# Side-chain swaps in a minibinder against RecX

The target is the regulatory protein RecX from an unclassified Chloroflexota bacterium, possibly just one domain of it: MQENSEGLLDNDETILVMVHKRIRKRAGYDLDSEDITRALGELGYPLTEDEVLEGLGHLKREGYIRAFEDTDETVRRNPRIVRYWGLEITPEGAMKAIDLMNQFRYGA

The starting binder has 91 residues: MSMEEKVELVKEFIASAAEALRSGKKTKKQVARAFYIVAAIALPNDPDVVFNLTKELVNLEKPESNEKLAEKFIEIGQKLLKLVEELKAKQ

Computed backbone of the complex, before any changes:
């Protein structure tokens, strides 16, 4: 199977690369989804907070990151996640992020 | 930061955070985020331990009172303190 030849990243992939970059610069700070949203906007990848939350949820489910979840306490049934915090990358996530960065570099 | 300073940091944090919980000045969520930062400073080489202790705190069911919440927080904080004291003893 041929991979994407252009190296364009979807939202999940872009978010994972950003988490990887931010984790490497973290000095004991709690990294959260708001930090990721801000960092992406600064680099010209403007995702909404809801798009970032959705992507972080996918990445967590796939085992690429771990995080704590804040939910909206005003909703008693099926509360929505409004923030991920304490973001960490797993070994699998770090390897994937590195592969994606190499793919993007060669594709550009 | 020396291990002695880390022990004192953790002791001071447990006392102040427990009081903030008792008085209602801080929520469990606020204390859990502060706990994560303090634990990461105190145990920089044990990220899984830091995460799991914080998870215990995040997953606490809200008890009948702020006093009961503070008591449960202190139990988790004492686990952190014990680990930091054990590392100090190994130096």
């Amino acid at each position: 199977m041929q991979e994407n030849s252009e190296g364009l990243l979807d939202n999940d992939e872009t978010i994972l690369v950003m988490v990887h970059k931010r984790i490497r610069k973290r000095a004991g700070y709690d990294l959260d989804s708001e930090d990721i949203t801000r960092a992406l906007g600064e680099l010209g990848y403007p995702l909404t907070e809801d798009e970032v939350l959705e992507g972080l949820g996918h990445l967590k489910r796939e085992g690429y990151i771990r995080a704590f979840e804040d939910t909206d306490e005003t909703v008693r049934r099926n509360p929505r996640i409004v923030r991920y915090w304490g973001l960490e990358i797993t070994p699998e996530g770090a390897m994937k992020a590195i592969d994606l960065m190499n793919q993007f570099r060669y594709g550009a | 930061m020396s291990m002695e300073e880390k022990v004192e940091l953790v002791k001071e944090f447990i006392a102040s955070a427990a009081e903030a919980l008792r008085s209602g000045k801080k929520t469990k969520k606020q204390v859990a985020r502060a706990f994560y930062i303090v634990a990461a400073i105190a145990l920089p080489n044990d990220p899984d331990v830091v995460f799991n202790l914080t998870k215990e705190l995040v997953n606490l069911e809200k008890p009948e009172s702020n006093e009961k919440l503070a008591e449960k927080f202190i139990e988790i904080g004492q686990k952190l303190l014990k680990l930091v004291e054990e590392l100090k003893a190994k130096q």

The site spans the target's strand residues Phe68, Asp70, Thr71, Arg83 and Trp85, plus loop residues including Asp30, Asp32, Arg66, Glu73 and Glu88. The binder faces it with helix 2 (Lys29, Ala32, Arg33, Tyr36, Ile37) and helix 3 (Pro47, Asp48, Phe51, Thr54, Lys55, Val58).

All structures and binding changes here come from computation, not measurement. Each mutant is built on and compared with the parent sequence, meaning the best design so far. Swapped residues always belong to the binder.

## 1. Ala32Val, Phe51Arg

Ala32Val with Phe51Arg probably leaves the binder holding the target far less tightly. No reliable complex emerges. In the parent, Ala32 rests on the target's Trp85, while Phe51 lies against its Arg66, Ala67 and Phe68. Valine may crowd the tryptophan, or arginine may be repelled by Arg66.

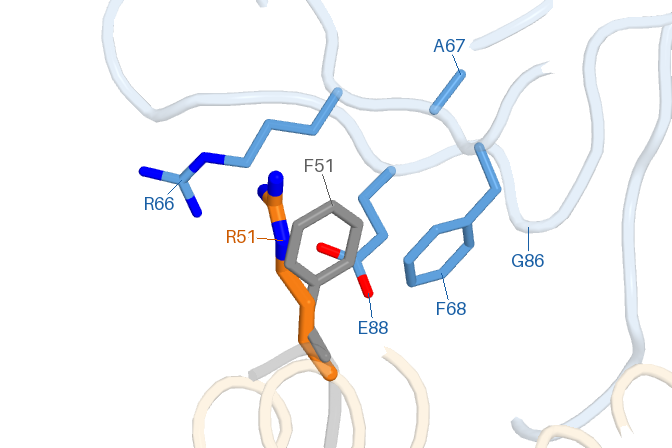
Phe51Arg beside the target's Arg66, Ala67 and Phe68, with the old side chain gray, the new one orange and target residues blue. The close-ups each come from a single predicted structure, whose polar contacts are dashed; some don't hold up in repeat predictions, and the text doesn't count them.

## 2. Ile37His, Phe51Asp

Computed for Ile37His plus Phe51Asp: much weaker binding. Again the binder finds no convincing placement. Ile37 normally touches the target's Asp30, but my suspect is position 51, where a short carboxylate would poorly replace a ring against the target's Phe68.

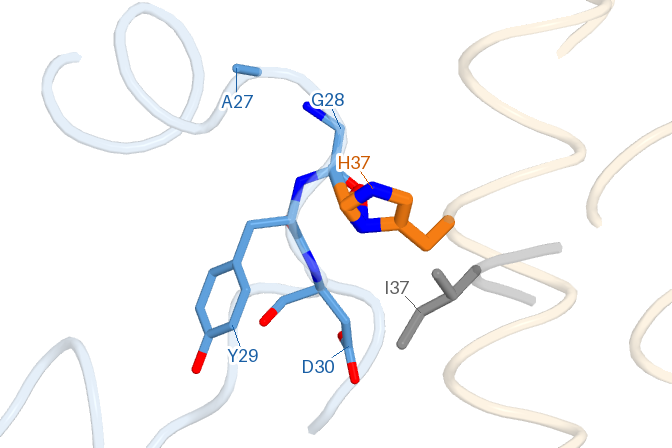
Ile37His near the target's Gly28, Tyr29 and Asp30.

## 3. Tyr36Leu, Phe51Tyr

With Tyr36Leu and Phe51Tyr, predicted affinity is neither noticeably gained nor lost. Tyr36 lies against the target's Phe68, Trp85 and Gly86 and hydrogen-bonds to Glu88; leucine reaches only Trp85. Tyr51 keeps the target's Arg66 and Phe68 but drops Ala67. The thinner contacts don't explain the tie, and the parent stays.

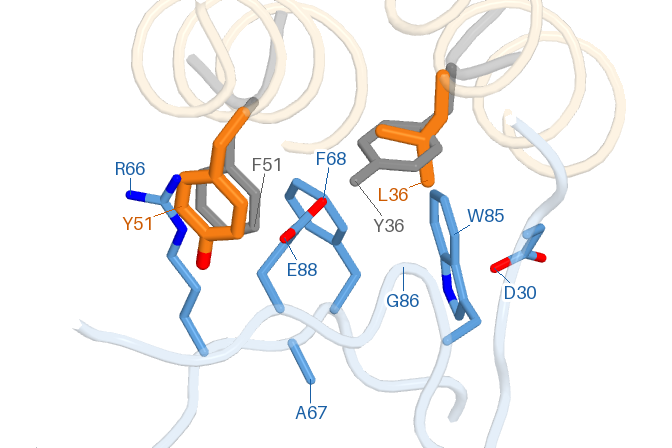
Tyr36Leu and Phe51Tyr around the target's Arg66, Phe68, Trp85 and Glu88.

## 4. Tyr36Phe, Ala40Lys, Lys55Arg

The modelled effect of Tyr36Phe, Ala40Lys and Lys55Arg on binding is strongly positive. Phe36 keeps the ring contacts and now leans on the target's Glu88 without a hydrogen bond. Where Ala40 made no lasting contact, lysine donates a hydrogen bond to the target's Tyr29 backbone. Arg55 only grazes the target's Phe68, which Lys55 sat against.

Lysine's reach and a less polar ring are plausible contributors, though neither is isolated. All three swaps enter the parent sequence.

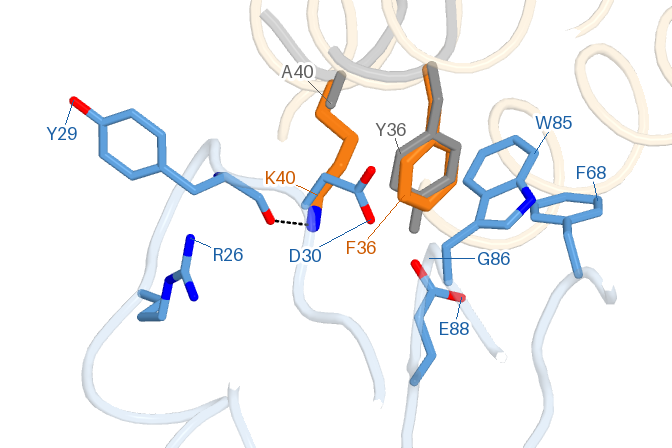
Tyr36Phe and Ala40Lys with the target's Tyr29, Phe68, Trp85 and Glu88.

## 5. Phe36Leu, Arg55Tyr, Lys68Glu

The Phe36Leu, Arg55Tyr, Lys68Glu mutant is predicted to perform far worse than the parent. Leu36 touches the target's Asp30 and Trp85 but gives up Phe68, Gly86 and Glu88. Tyr55 settles against the target's Phe68, and binder position 68 stays off the interface.

New contacts elsewhere, including a salt bridge from binder Lys40 to target Glu88, don't compensate. Since Leu36 is tolerated in mutant 3, its cost may depend on the accompanying swaps.

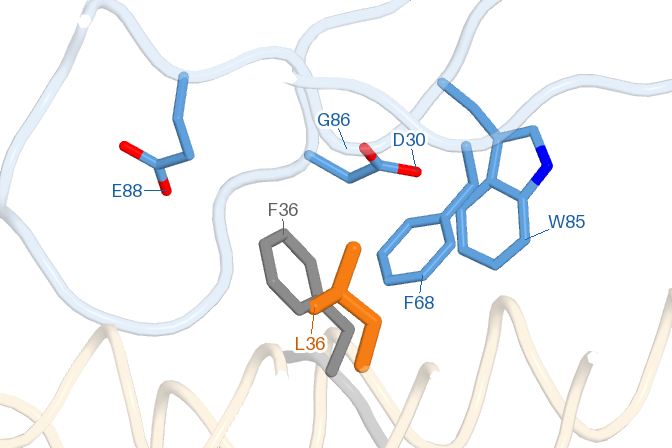
Phe36Leu among the target's Asp30, Phe68, Trp85 and Glu88.

## 6. Lys29Arg, Pro47Glu, Gly77Ala

Lys29Arg, Pro47Glu and Gly77Ala probably leave binding about as tight as before. In this parent, Lys29 only brushes the target's Asp70 and Thr71. Arginine forms salt bridges with Asp70 and Glu73 and hydrogen-bonds to the Thr71 backbone.

Glu47 preserves proline's backbone hydrogen bond to the target's Arg66, and position 77 in helix 4 makes no contact. The richer network brings no net gain, so nothing is kept.

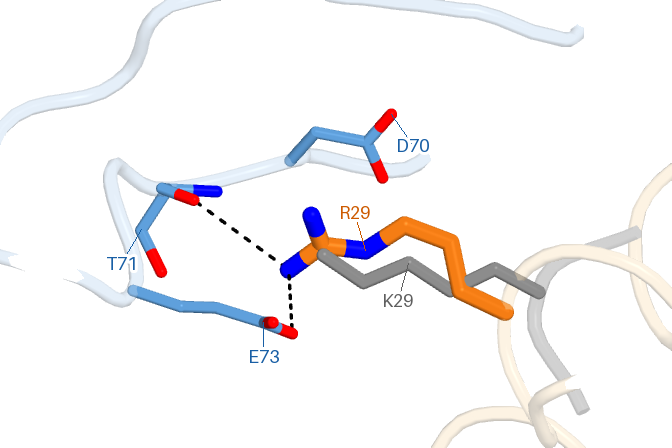
Lys29Arg facing the target's Asp70, Thr71 and Glu73.

## 7. Ile37Arg, Gln78Glu

Computed for Ile37Arg with Gln78Glu: essentially unaltered binding. Arg37 turns simple packing on the target's Asp30 into a salt bridge, and binder Phe36 now touches Asp30 too. Position 78 stays clear of the target. Binder Arg33 already pairs with Asp30, so another cation may add little. The parent stands.

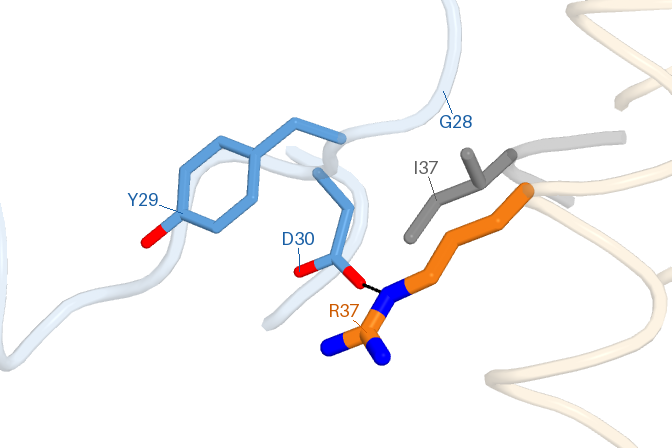
Ile37Arg next to the target's Gly28, Tyr29 and Asp30.

## 8. Lys29Arg, Asn59Ser

As a result of Lys29Arg and Asn59Ser, predicted affinity is gained. Arg29 again replaces lysine's glancing touch with salt bridges to the target's Asp70 and Glu73 and a hydrogen bond to its Thr71 backbone. Position 59 makes no steady contact either way.

Arginine's broad guanidinium group suits this acidic patch, but mutant 6 has the same network without the gain, so the companion swaps seem to matter. Both swaps join the parent sequence.

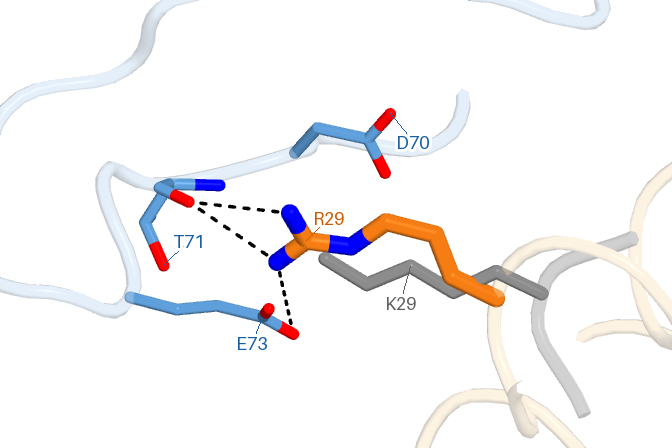
Lys29Arg with the target's Asp70, Thr71 and Glu73.

## 9. Arg29Asn, Phe36Lys, Val58Trp

The expected effect of Arg29Asn, Phe36Lys and Val58Trp on binding is strongly negative. Short, neutral Asn29 scarcely reaches the target's Asp70. Lys36 retains the ring's packing partners and adds a salt bridge to the target's Glu88. Trp58 keeps the target's Phe68 and hydrogen-bonds to its Glu69 backbone, but loses valine's contact with Trp85. The new polar links apparently can't repay those losses.

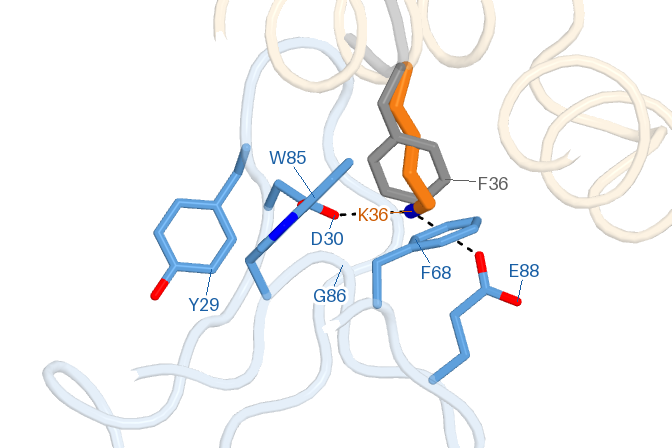
Phe36Lys among the target's Phe68, Trp85, Gly86 and Glu88.

## 10. Ala32Thr, Phe51Arg, Thr54Lys

The Ala32Thr, Phe51Arg, Thr54Lys mutant is modelled as far worse than the parent. It yields no trustworthy complex. All three original residues touch the target's Phe68, Trp85 or both, and long cations at 51 and 54 plausibly fit that aromatic surface badly.

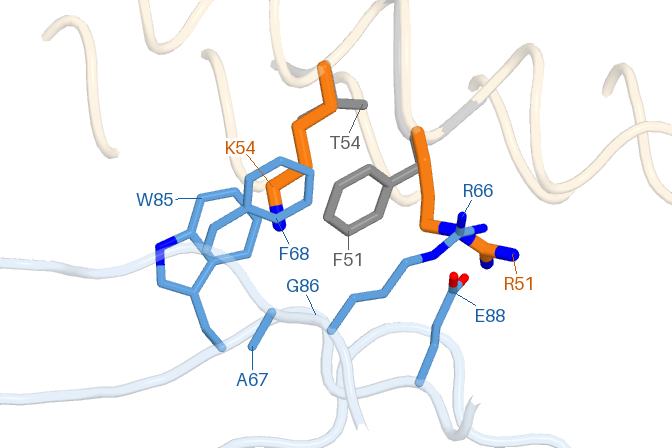
Phe51Arg and Thr54Lys laid onto the parent's pose, near the target's Arg66, Phe68 and Trp85.

## 11. Phe36Tyr, Ile37Trp, Asp48Glu

Phe36Tyr, Ile37Trp and Asp48Glu probably leave the binder gripping less tightly. Tyr36 regains the hydrogen bond to the target's Glu88, and Trp37 spreads from Asp30 onto Gly28 and Tyr29. Glu48 keeps aspartate's salt bridge to the target's Arg66, but binder Pro47 loses its backbone hydrogen bond there. The bulkier residues may nudge the binder out of position.

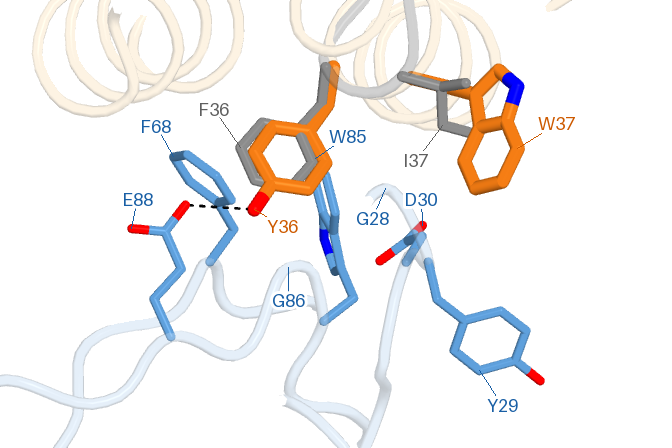
Phe36Tyr and Ile37Trp with the target's Tyr29, Asp30, Trp85 and Glu88.

## 12. Arg33Leu, Val58Ala

Computed for Arg33Leu plus Val58Ala: far weaker binding. Leu33 still touches the target's Trp85 and Asp30, but arginine's salt bridges to Asp30 and Asp32 vanish. Relieving the like-charge approach to the target's Arg83 evidently isn't enough.

Ala58 loses the target's Phe68 and hardly meets Trp85. Binder Arg29 also lets go of the target's Thr71 and Glu73, so the damage extends beyond the swapped sites.

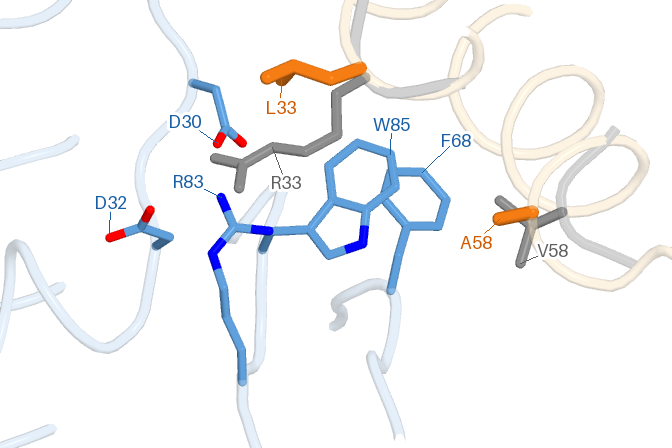
Arg33Leu and Val58Ala with the target's Asp30, Asp32, Phe68, Arg83 and Trp85.

## 13. Ala32Ile, Asp48Ile, Phe51Ile

With Ala32Ile, Asp48Ile and Phe51Ile, much of the predicted affinity is lost. No dependable docking results. Isoleucine can't supply Asp48's salt bridge to the target's Arg66 or Phe51's flat face. Every enlargement of Ala32 so far comes with a swap at 51, so crowding at the target's Trp85 remains a guess.

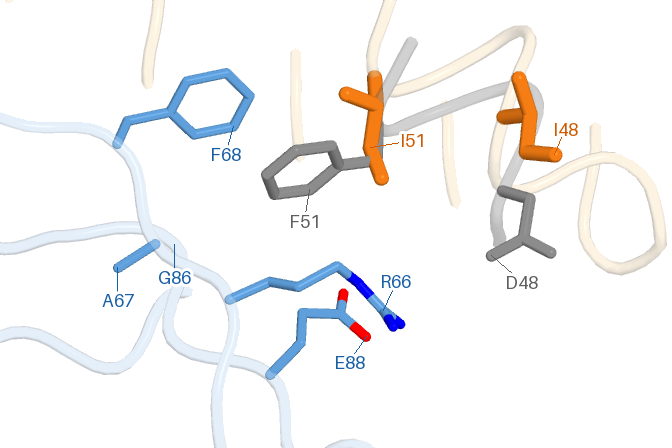
Phe51Ile and Asp48Ile near the target's Arg66, Ala67 and Phe68.

## 14. Arg29Met, Phe51Ile, Val58Leu

The computed effect of Arg29Met, Phe51Ile and Val58Leu on binding is severely negative. This complex is also too uncertain to read. Methionine has no charge for the target's Asp70 and Glu73, and the other swaps reshape the surface covering its Phe68. Hydrophobicity alone seems insufficient.

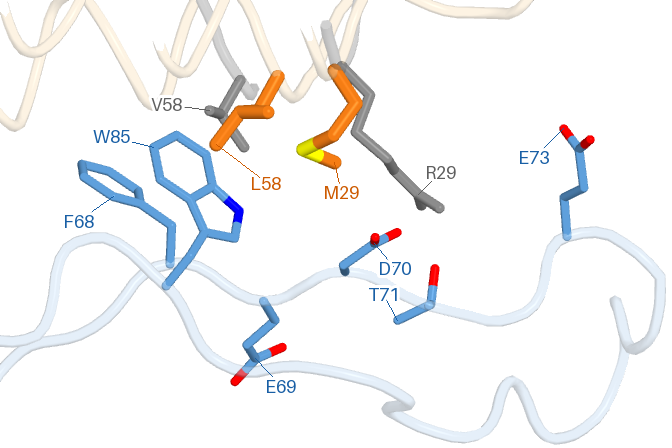
Arg29Met and Val58Leu with the target's Phe68, Asp70, Glu73 and Trp85.

## 15. Arg29Thr, Phe51Tyr, Asn66Asp

The Arg29Thr, Phe51Tyr, Asn66Asp mutant is expected to perform worse than the parent. Thr29 merely skims the target's Asp70 and Trp85. Tyr51 stays against its Arg66 and Phe68 and hydrogen-bonds to the Ala67 backbone. Binder position 66 makes no contact. Given the tie with Tyr51 in mutant 3, losing Arg29's network is the likelier cause.

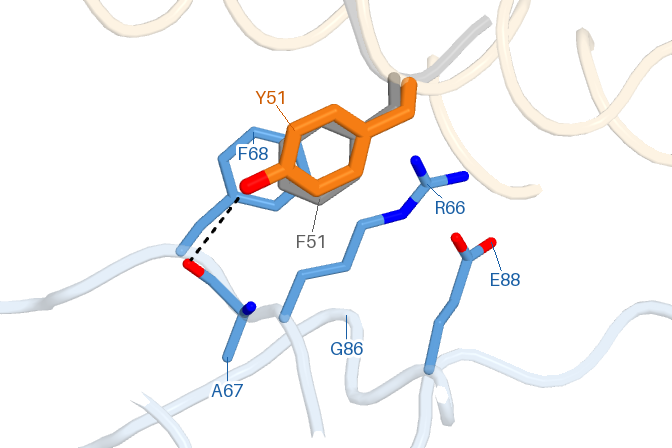
Phe51Tyr beside the target's Arg66, Ala67 and Phe68.

## 16. Ile41Val, Phe51Leu

Ile41Val with Phe51Leu probably leaves binding far looser. Position 41 has no steady target contact before or after. Leu51 keeps the target's Phe68 but loses Arg66 and Ala67, and binder Pro47's hydrogen bond to Arg66 goes too. This suggests that spanning the patch takes an aromatic ring.

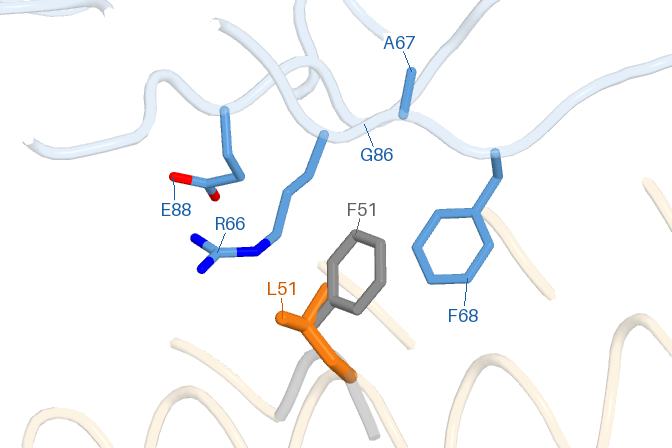
Phe51Leu against the target's Arg66, Ala67 and Phe68.

## What this target wants

The best design is mutant 8, carrying Lys29Arg, Tyr36Phe, Ala40Lys, Lys55Arg and Asn59Ser. Its interface is confidently modelled, and its predicted binding is far better than the starting binder's.

Final sequence: MSMEEKVELVKEFIASAAEALRSGKKTKRQVARAFFIVAKIALPNDPDVVFNLTRELVSLEKPESNEKLAEKFIEIGQKLLKLVEELKAKQ

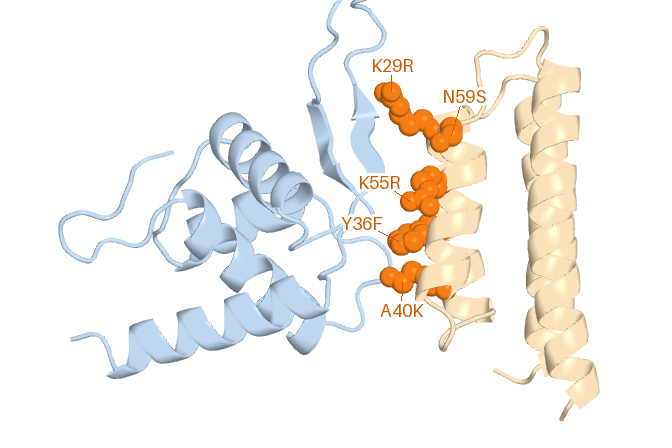
The final complex, with the target pale blue, the binder pale orange and side chains that differ from the start as orange spheres.

The predictions favor a close-fitting cover over the target's Phe68 and Trp85: phenylalanine at binder positions 36 and 51, with compact Ala32, Thr54 and Val58 alongside. Around it, they favor complementary polar contacts: Arg29 for the target's Asp70 and Glu73, Arg33 for Asp30 and Asp32, Asp48 for Arg66, and Lys40 for the Tyr29 backbone.

Since swaps come in groups, these preferences are inferences. The clearest thing to avoid is a non-aromatic residue at 51, where tyrosine is the only replacement that appears tolerated. Mutants that remove the charge at 29 or 33, or resize Val58, also fare poorly in the predictions, and an extra salt bridge or hydrogen bond is no guarantee of a gain.